Researcher: The target site mixes greasy, partly aromatic patches with charged and polar groups, on helices and the loops between them. A binder has to cover the greasy parts without burying a charge that has no partner. What are the two molecules?

Modeller: The target is a helix-hairpin-helix domain-containing protein from an Ignavibacteria bacterium, and the binder is a nanobody. Structures and binding changes alike are computed predictions here, and no measurement has confirmed them. Residue numbers simply count along each chain, not by an antibody scheme.

Target sequence: MAASEDSLKSLKVIPAEDTNTELVFEVIDINTASKEQLTGLPGVGESTAEKIISYRNNNKFRKAEDIMNVKGIGKKKFGKMKNFIKTE
Starting nanobody: EVQLQESGGGLVQAGGSLRLSCAASGSSISDYFAGWYRQAPGKQREVVAVIDTDGNTLYVDSVKGRFTISRDNAKNTVYLQMNSLKPEDTAVYYCNVFDPKSRRDSEWGKGTLVTVSS

Researcher: What holds the starting complex together in the model?

Modeller: Binder V50 and F98 pack on target F25, while Y37 and W108 pack on target V24. L58 packs on target F84. Among the polar contacts, D52 hydrogen-bonds to target N83, N56 bonds to the backbone of target G79, and R103 forms a salt bridge with target E26. This is the first baseline.

Researcher: Start with L58, in CDR2. Does L58N make this binder a better binder?

Modeller: No, a worse one, by prediction. L58 packs on target F84, and the model finds no reliable placement for the N58 mutant, so its new contacts are unknown. A likely reason is that a polar amide is a poor replacement for a greasy side chain against an aromatic ring. The baseline keeps L58.

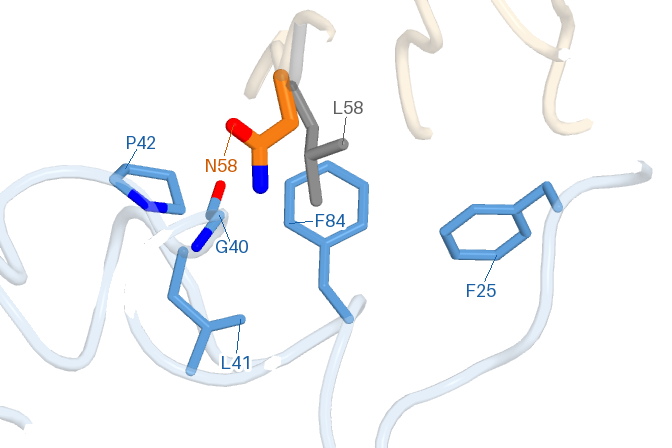
Close-up of L58N laid onto the earlier pose, with the old side chain in gray, the new one in orange, and target F25, G40, L41, P42 and F84 in blue. Only one of the repeated predictions is pictured each time, with dashes for its possible hydrogen bonds; the description keeps to bonds found in a majority of the models.

Researcher: What about a charge at the same place? Does L58E strengthen or weaken the complex with the target?

Modeller: It weakens it, according to the prediction. The packing of L58 on target F84 is again the contact at stake, and the mutant's pose is too uncertain to read. Glutamate probably pays a cost for bringing its negative charge to a greasy surface. L58 stays.

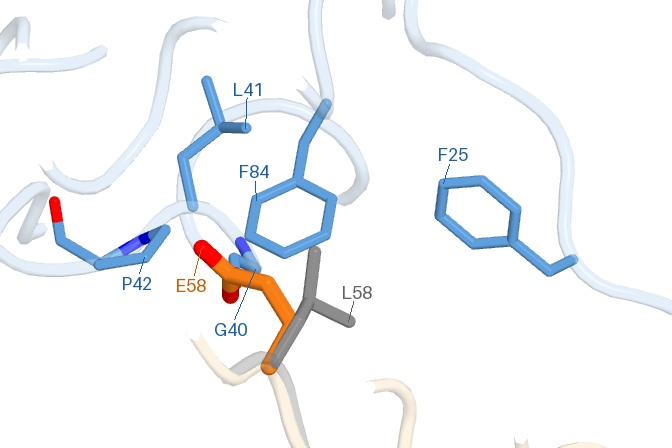
Close-up of L58E laid onto the earlier pose, with target F25, G40, L41, P42 and F84.

Researcher: F33 sits in CDR1, against a polar target residue. How would binding to the target shift if the binder took on F33Q?

Modeller: It would likely weaken. In the baseline, F33 packs on target N83. Glutamine could in principle suit a polar neighbour, but the model doesn't settle on a pose that would show it doing so. The loss of the broad aromatic surface may matter more than the gain in polarity. F33 is retained.

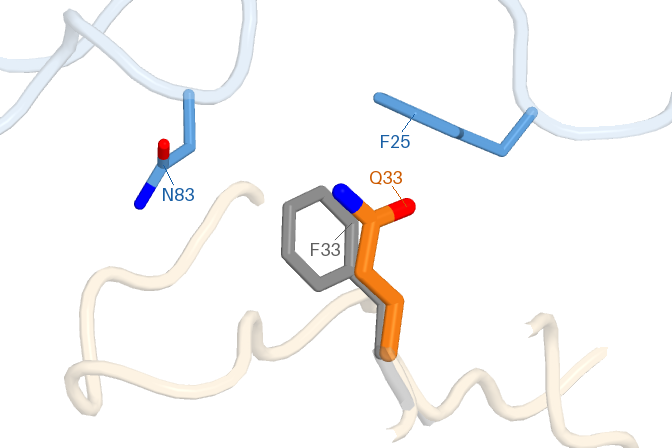
Close-up of F33Q laid onto the earlier pose, with target F25 and N83.

Researcher: V50, in CDR2, already packs on target F25. Does the slightly larger V50I make this a better binder?

Modeller: No, it's predicted to be no different. The pose shifts, and I50 packs on target F84 as well as F25. Both side chains are greasy, so the character of the contact hardly changes, and the extra packing brings no predicted gain. The baseline keeps V50.

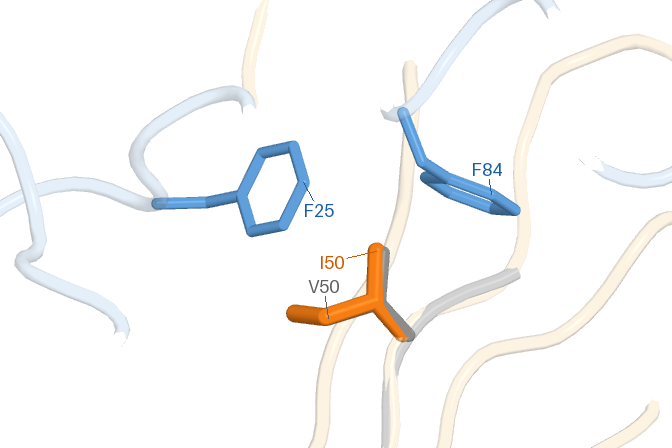
Close-up of V50I, with the old binder laid onto the new pose and target F25 and F84 drawn.

Researcher: R103, in CDR3, has a salt bridge with target E26 but also lies close to target K86, a like charge. Does R103F strengthen or weaken the complex?

Modeller: It does neither, in the prediction. The salt bridge goes, and F103 packs on target V27 instead. The pose also shifts, so that binder R45 packs on target E22 and pairs backbone to backbone with target L23. The new greasy and backbone contacts may roughly offset the lost charge pairing. R103 remains in the baseline.

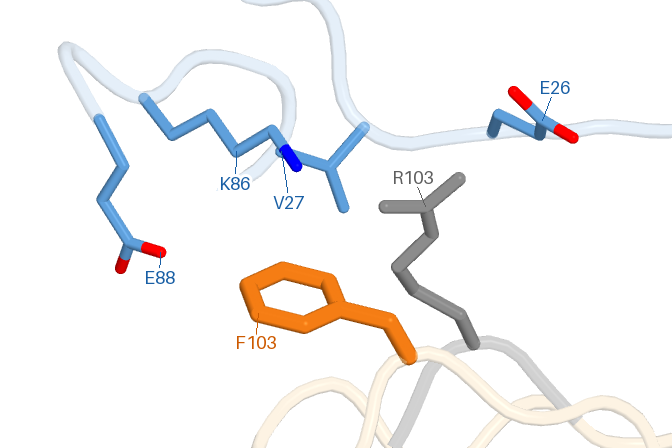
Close-up of R103F, with target E26, V27, K86 and E88.

Researcher: P100 is also in CDR3, and only grazes target F25. How would binding shift with P100I?

Modeller: It would probably not shift. I100 packs on target F25 and V27, a fuller greasy contact than proline makes, yet the predicted binding stays level. The contacts don't explain why the added packing fails to help. P100 stays.

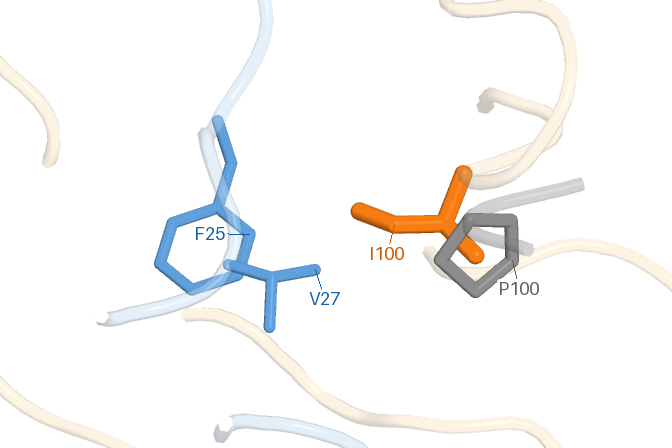
Close-up of P100I, with target F25 and V27.

Researcher: Back to position 58, this time with an aromatic ring. Does L58F make this binder a better binder?

Modeller: Yes, it's predicted to. L58 packs on target F84 alone, whereas F58 reaches F84, F25, I28, G40 and L41. The pose shifts, and neighbouring Y59 gains a backbone-to-backbone hydrogen bond with target G40. D52 no longer packs on target N83. The larger, greasy ring probably covers this mostly nonpolar patch better. L58F is carried forward into the baseline.

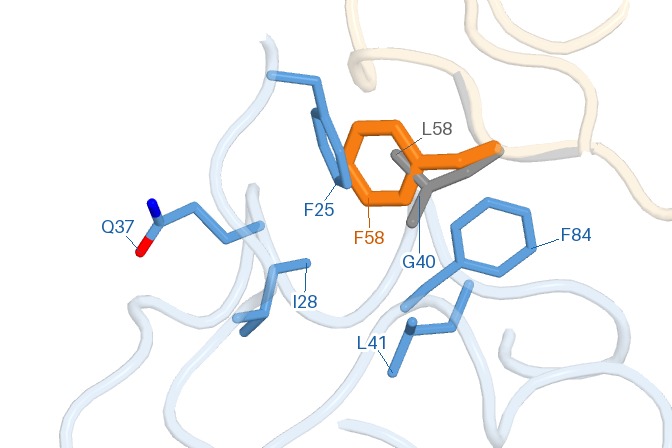
Close-up of L58F, with the old binder laid onto the new pose and target F25, I28, Q37, G40, L41 and F84 drawn.

Researcher: In that new pose R103 has no steady target contact, and D105, also in CDR3, packs on target V24. Does R103F+D105P strengthen or weaken the complex?

Modeller: The model expects it to strengthen. F103 packs on target F25 and V27, and its backbone hydrogen-bonds with the backbone of target V24. P105 keeps the packing on V24 and adds target E22. Swapping two charged side chains for nonpolar ones probably suits the greasy part of this loop. R103F alone is neutral in the earlier baseline, but that background lacks F58, so the credit can't be divided. Both substitutions join the baseline.

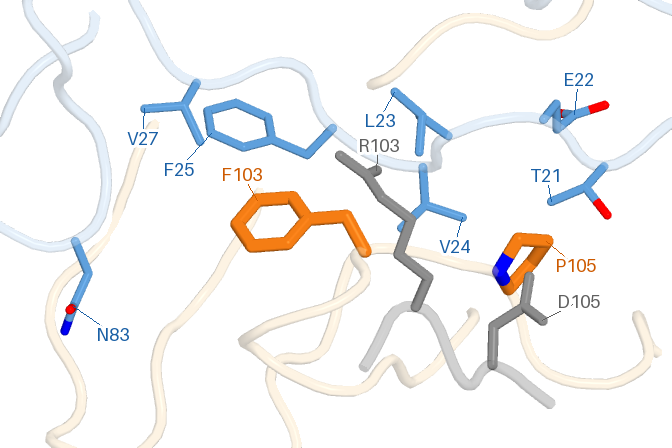
Close-up of R103F+D105P, with the old binder laid onto the new pose and target T21, E22, L23, V24, F25, V27 and N83 drawn.

Researcher: Now F58Y+S102F. The first adds a hydroxyl to the CDR2 ring, and the second puts a ring where CDR3 S102 barely reaches target L23. How would binding shift?

Modeller: It would likely weaken, and by a large margin. The baseline F58 packs on target F25, I28, G40, L41 and F84, but the mutant has no dependable pose to compare. The tyrosine hydroxyl may sit badly in a greasy patch, or the bulky F102 may not fit. The pair doesn't tell us which. Neither substitution is kept.

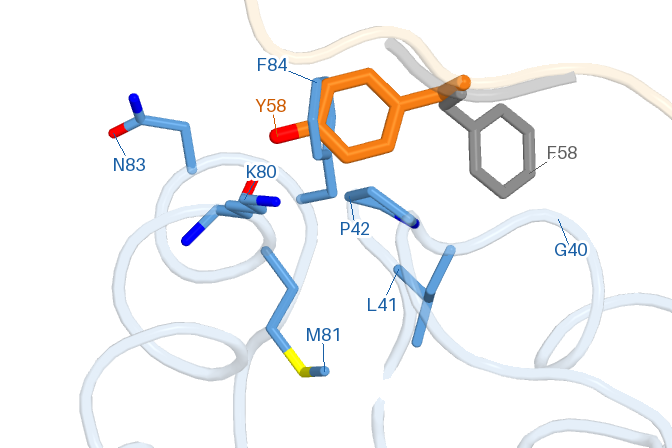
Close-up of F58Y laid onto the earlier pose, with target G40, L41, P42, K80, M81, N83 and F84.

Researcher: D52, in CDR2, hydrogen-bonds to target N83 and packs on target F84. Does D52L make this a better binder?

Modeller: No, a much worse one, the model predicts. Leucine could still pack on a phenylalanine, but its side chain can't hydrogen-bond to N83. That lost polar partner is a plausible reason for the drop, though the mutant's own contacts can't be read with confidence. D52 stays.

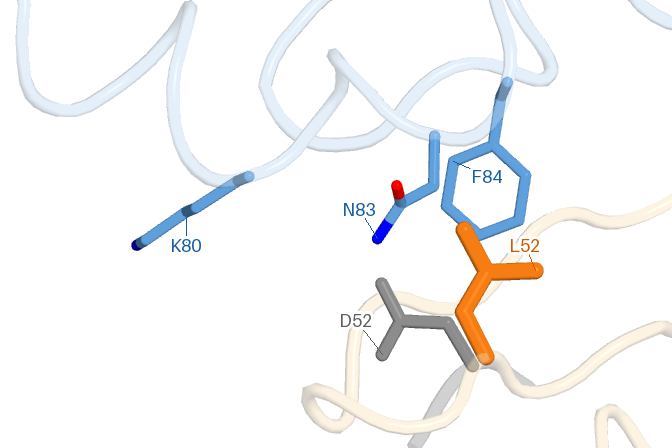
Close-up of D52L laid onto the earlier pose, with target K80, N83 and F84.

Researcher: Consider F33T+R104Q. F33 packs on target N83 from CDR1, and R104 in CDR3 lightly brushes target T21 and E22. Does the pair strengthen or weaken the complex?

Modeller: It weakens it greatly, by prediction. No trustworthy pose shows what T33 or Q104 would touch. Threonine is much smaller than phenylalanine, and Q104 gives up a positive charge near E22, so either could contribute. F33Q alone is also predicted to be worse, in the earlier baseline, but that doesn't apportion the blame here. Both original residues remain.

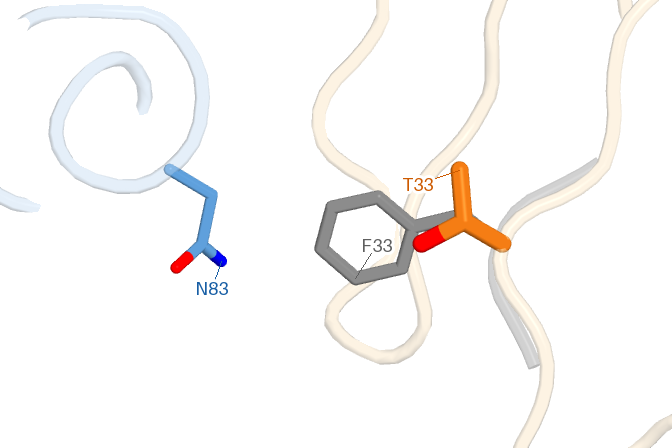
Close-up of F33T laid onto the earlier pose, with target N83.

Researcher: N56, in CDR2, packs on target K80 and F84 in the current baseline. How would binding shift with N56I?

Modeller: It would likely weaken, and severely. Isoleucine might seem suited to F84, but it offers nothing polar beside the charged K80, which may be the problem. The model gives no firm pose for the mutant, so this remains a guess. N56 stays.

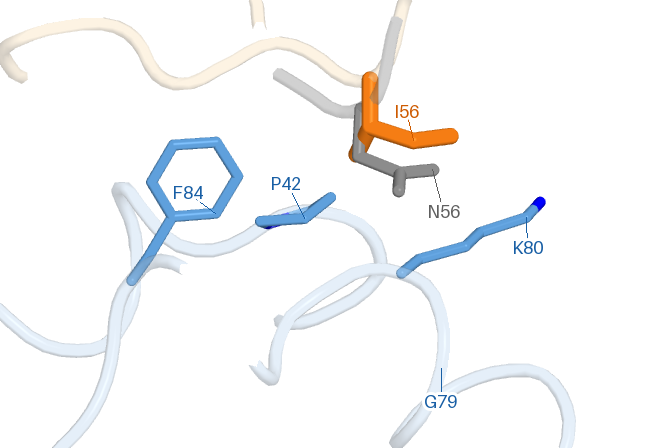
Close-up of N56I, with target P42, G79, K80 and F84.

Researcher: F98, in CDR3, packs on target V24 and F25. Does trimming it with F98V make this a better binder?

Modeller: No, a far worse one in the prediction. V98 only skims F25, and the pose shifts. F33 picks up packing on F25 and F58 on target E26, but F58 loses F25, while F103 loses its backbone bond with V24 and its packing on V27. Valine is probably too small to fill the space of the ring. F98 is retained.

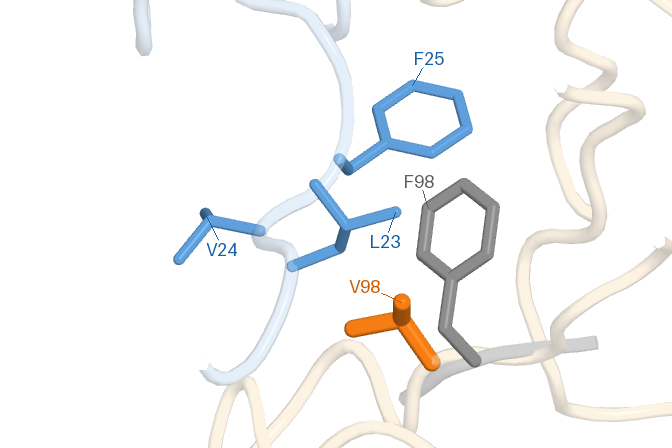
Close-up of F98V, with target L23, V24 and F25.

Researcher: S102, in CDR3, has only a faint contact with target L23. Does S102A strengthen or weaken the complex?

Modeller: It's predicted to weaken it. A102 has no steady target contact, and neighbouring F103 stops packing on target F25. Losing the small polar hydroxyl may disturb the loop, but the direct contacts are too slight to settle that. S102 stays.

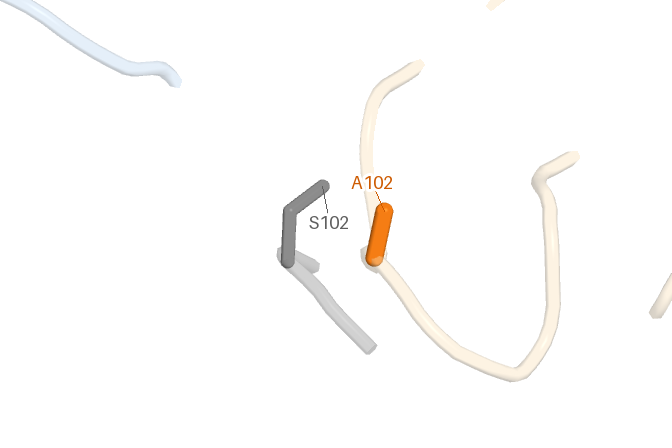
Close-up of S102A, with no target residue close enough to be drawn.

Researcher: With the CDR3 changes in place, how would binding shift if F58 went back to leucine, F58L?

Modeller: It would likely weaken by a large margin. L58 still packs on target F25, I28, G40 and F84, but not on L41. W108 gains a hydrogen bond to target E22, while F103 loses its backbone bond with V24. Leucine is greasy too, so the smaller, non-aromatic shape is the likelier shortcoming. F58 stays.

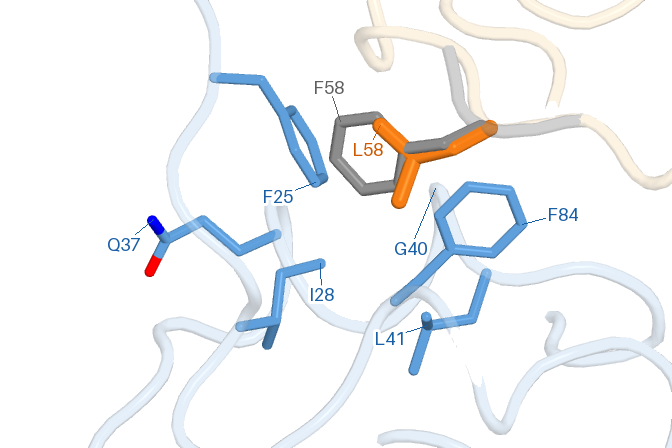
Close-up of F58L, with target F25, I28, Q37, G40, L41 and F84.

Researcher: F103 packs on target F25 and V27, and its backbone bonds with V24. Does F103Y make this a better binder?

Modeller: No, it's no different, as far as the model can tell. Y103 keeps V27 but loses F25 and the backbone bond with V24. Its side chain instead hydrogen-bonds to the backbone of target N83. That new polar contact may compensate for the losses. The baseline keeps F103.

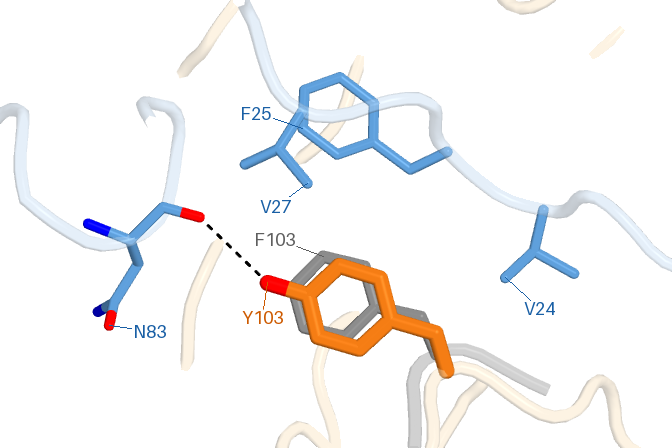
Close-up of F103Y, with the old binder laid onto the new pose and target V24, F25, V27 and N83 drawn.

Researcher: T57, in CDR2, lies at the edge of target G40, P42 and F84. Does T57A strengthen or weaken the complex?

Modeller: The prediction is that it strengthens it. A57 makes the same light contacts as T57, and N56 even loses its packing on F84. The contacts therefore don't explain the gain. T57A is carried forward.

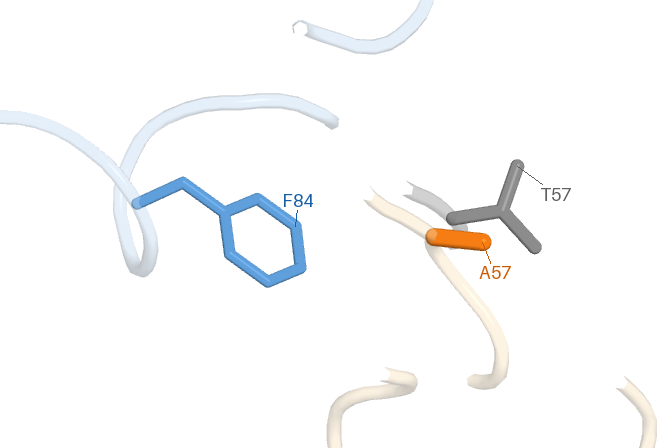
Close-up of T57A, with target F84.

Researcher: Finally, D52P+F58R changes two CDR2 residues: D52, which bonds to target N83, and F58, which packs across the greasy patch. How would binding shift?

Modeller: It would likely weaken, by a wide margin. Proline's side chain can't replace the aspartate's hydrogen bond, and arginine brings a charge to a greasy patch. Either could be at fault, and the model offers no clear pose to separate them. Both substitutions are dropped.

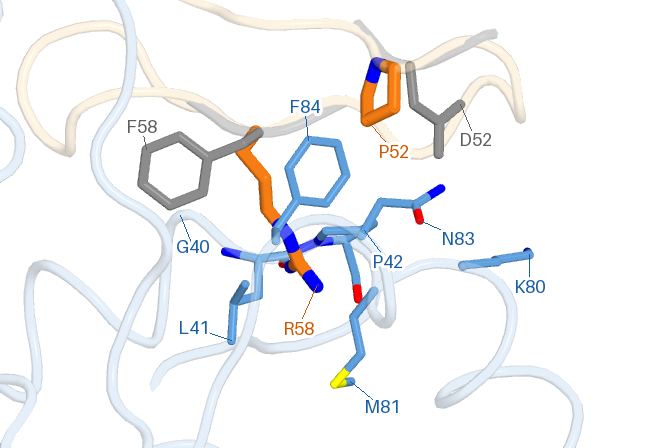
Close-up of D52P+F58R laid onto the earlier pose, with target G40, L41, P42, K80, M81, N83 and F84.

Researcher: Which design is the overall best, then?

Modeller: It's the baseline with L58F, R103F, D105P and T57A, predicted to bind far better than the starting nanobody.

Final nanobody: EVQLQESGGGLVQAGGSLRLSCAASGSSISDYFAGWYRQAPGKQREVVAVIDTDGNAFYVDSVKGRFTISRDNAKNTVYLQMNSLKPEDTAVYYCNVFDPKSFRPSEWGKGTLVTVSS

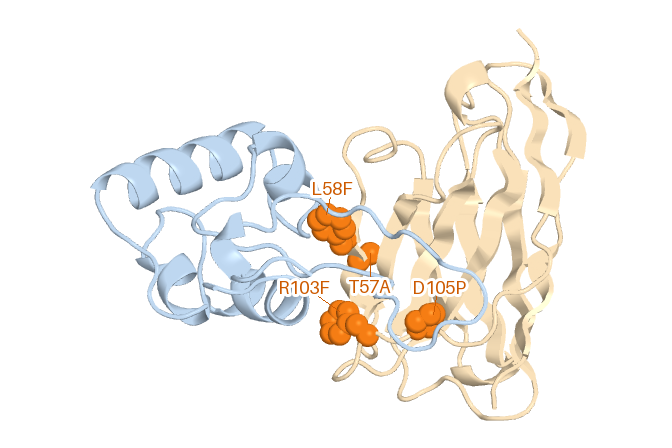
The whole final complex, with the target in pale blue, the binder in pale orange, and the side chains that differ from the start as orange spheres.

Researcher: What does this target want from a binder?

Modeller: The predictions favor a large, greasy aromatic at binder position 58, over target F25, I28, G40, L41 and F84. Leucine is weaker there, and asparagine and glutamate are poor in the earlier baseline. Tyrosine and arginine appear only in losing pairs, so their own effects stay open.

The predictions also favor phenylalanine at 98, against target V24 and F25, where valine falls short. At 33, phenylalanine beside target N83 looks better than glutamine, with threonine judged only in a pair. Position 103 accepts phenylalanine or tyrosine about equally in the later baseline. Proline at 105 comes with a gain shared with R103F, so its own value is unproven.

The polar spots matter too. Keep aspartate at 52 for target N83 and asparagine at 56 beside target K80, since greasy replacements there are predicted to be very costly. Keep the small serine at 102, and take alanine at 57 as a predicted gain without a clear cause. Avoid assuming that more packing always helps: V50I and P100I both add it for no predicted benefit.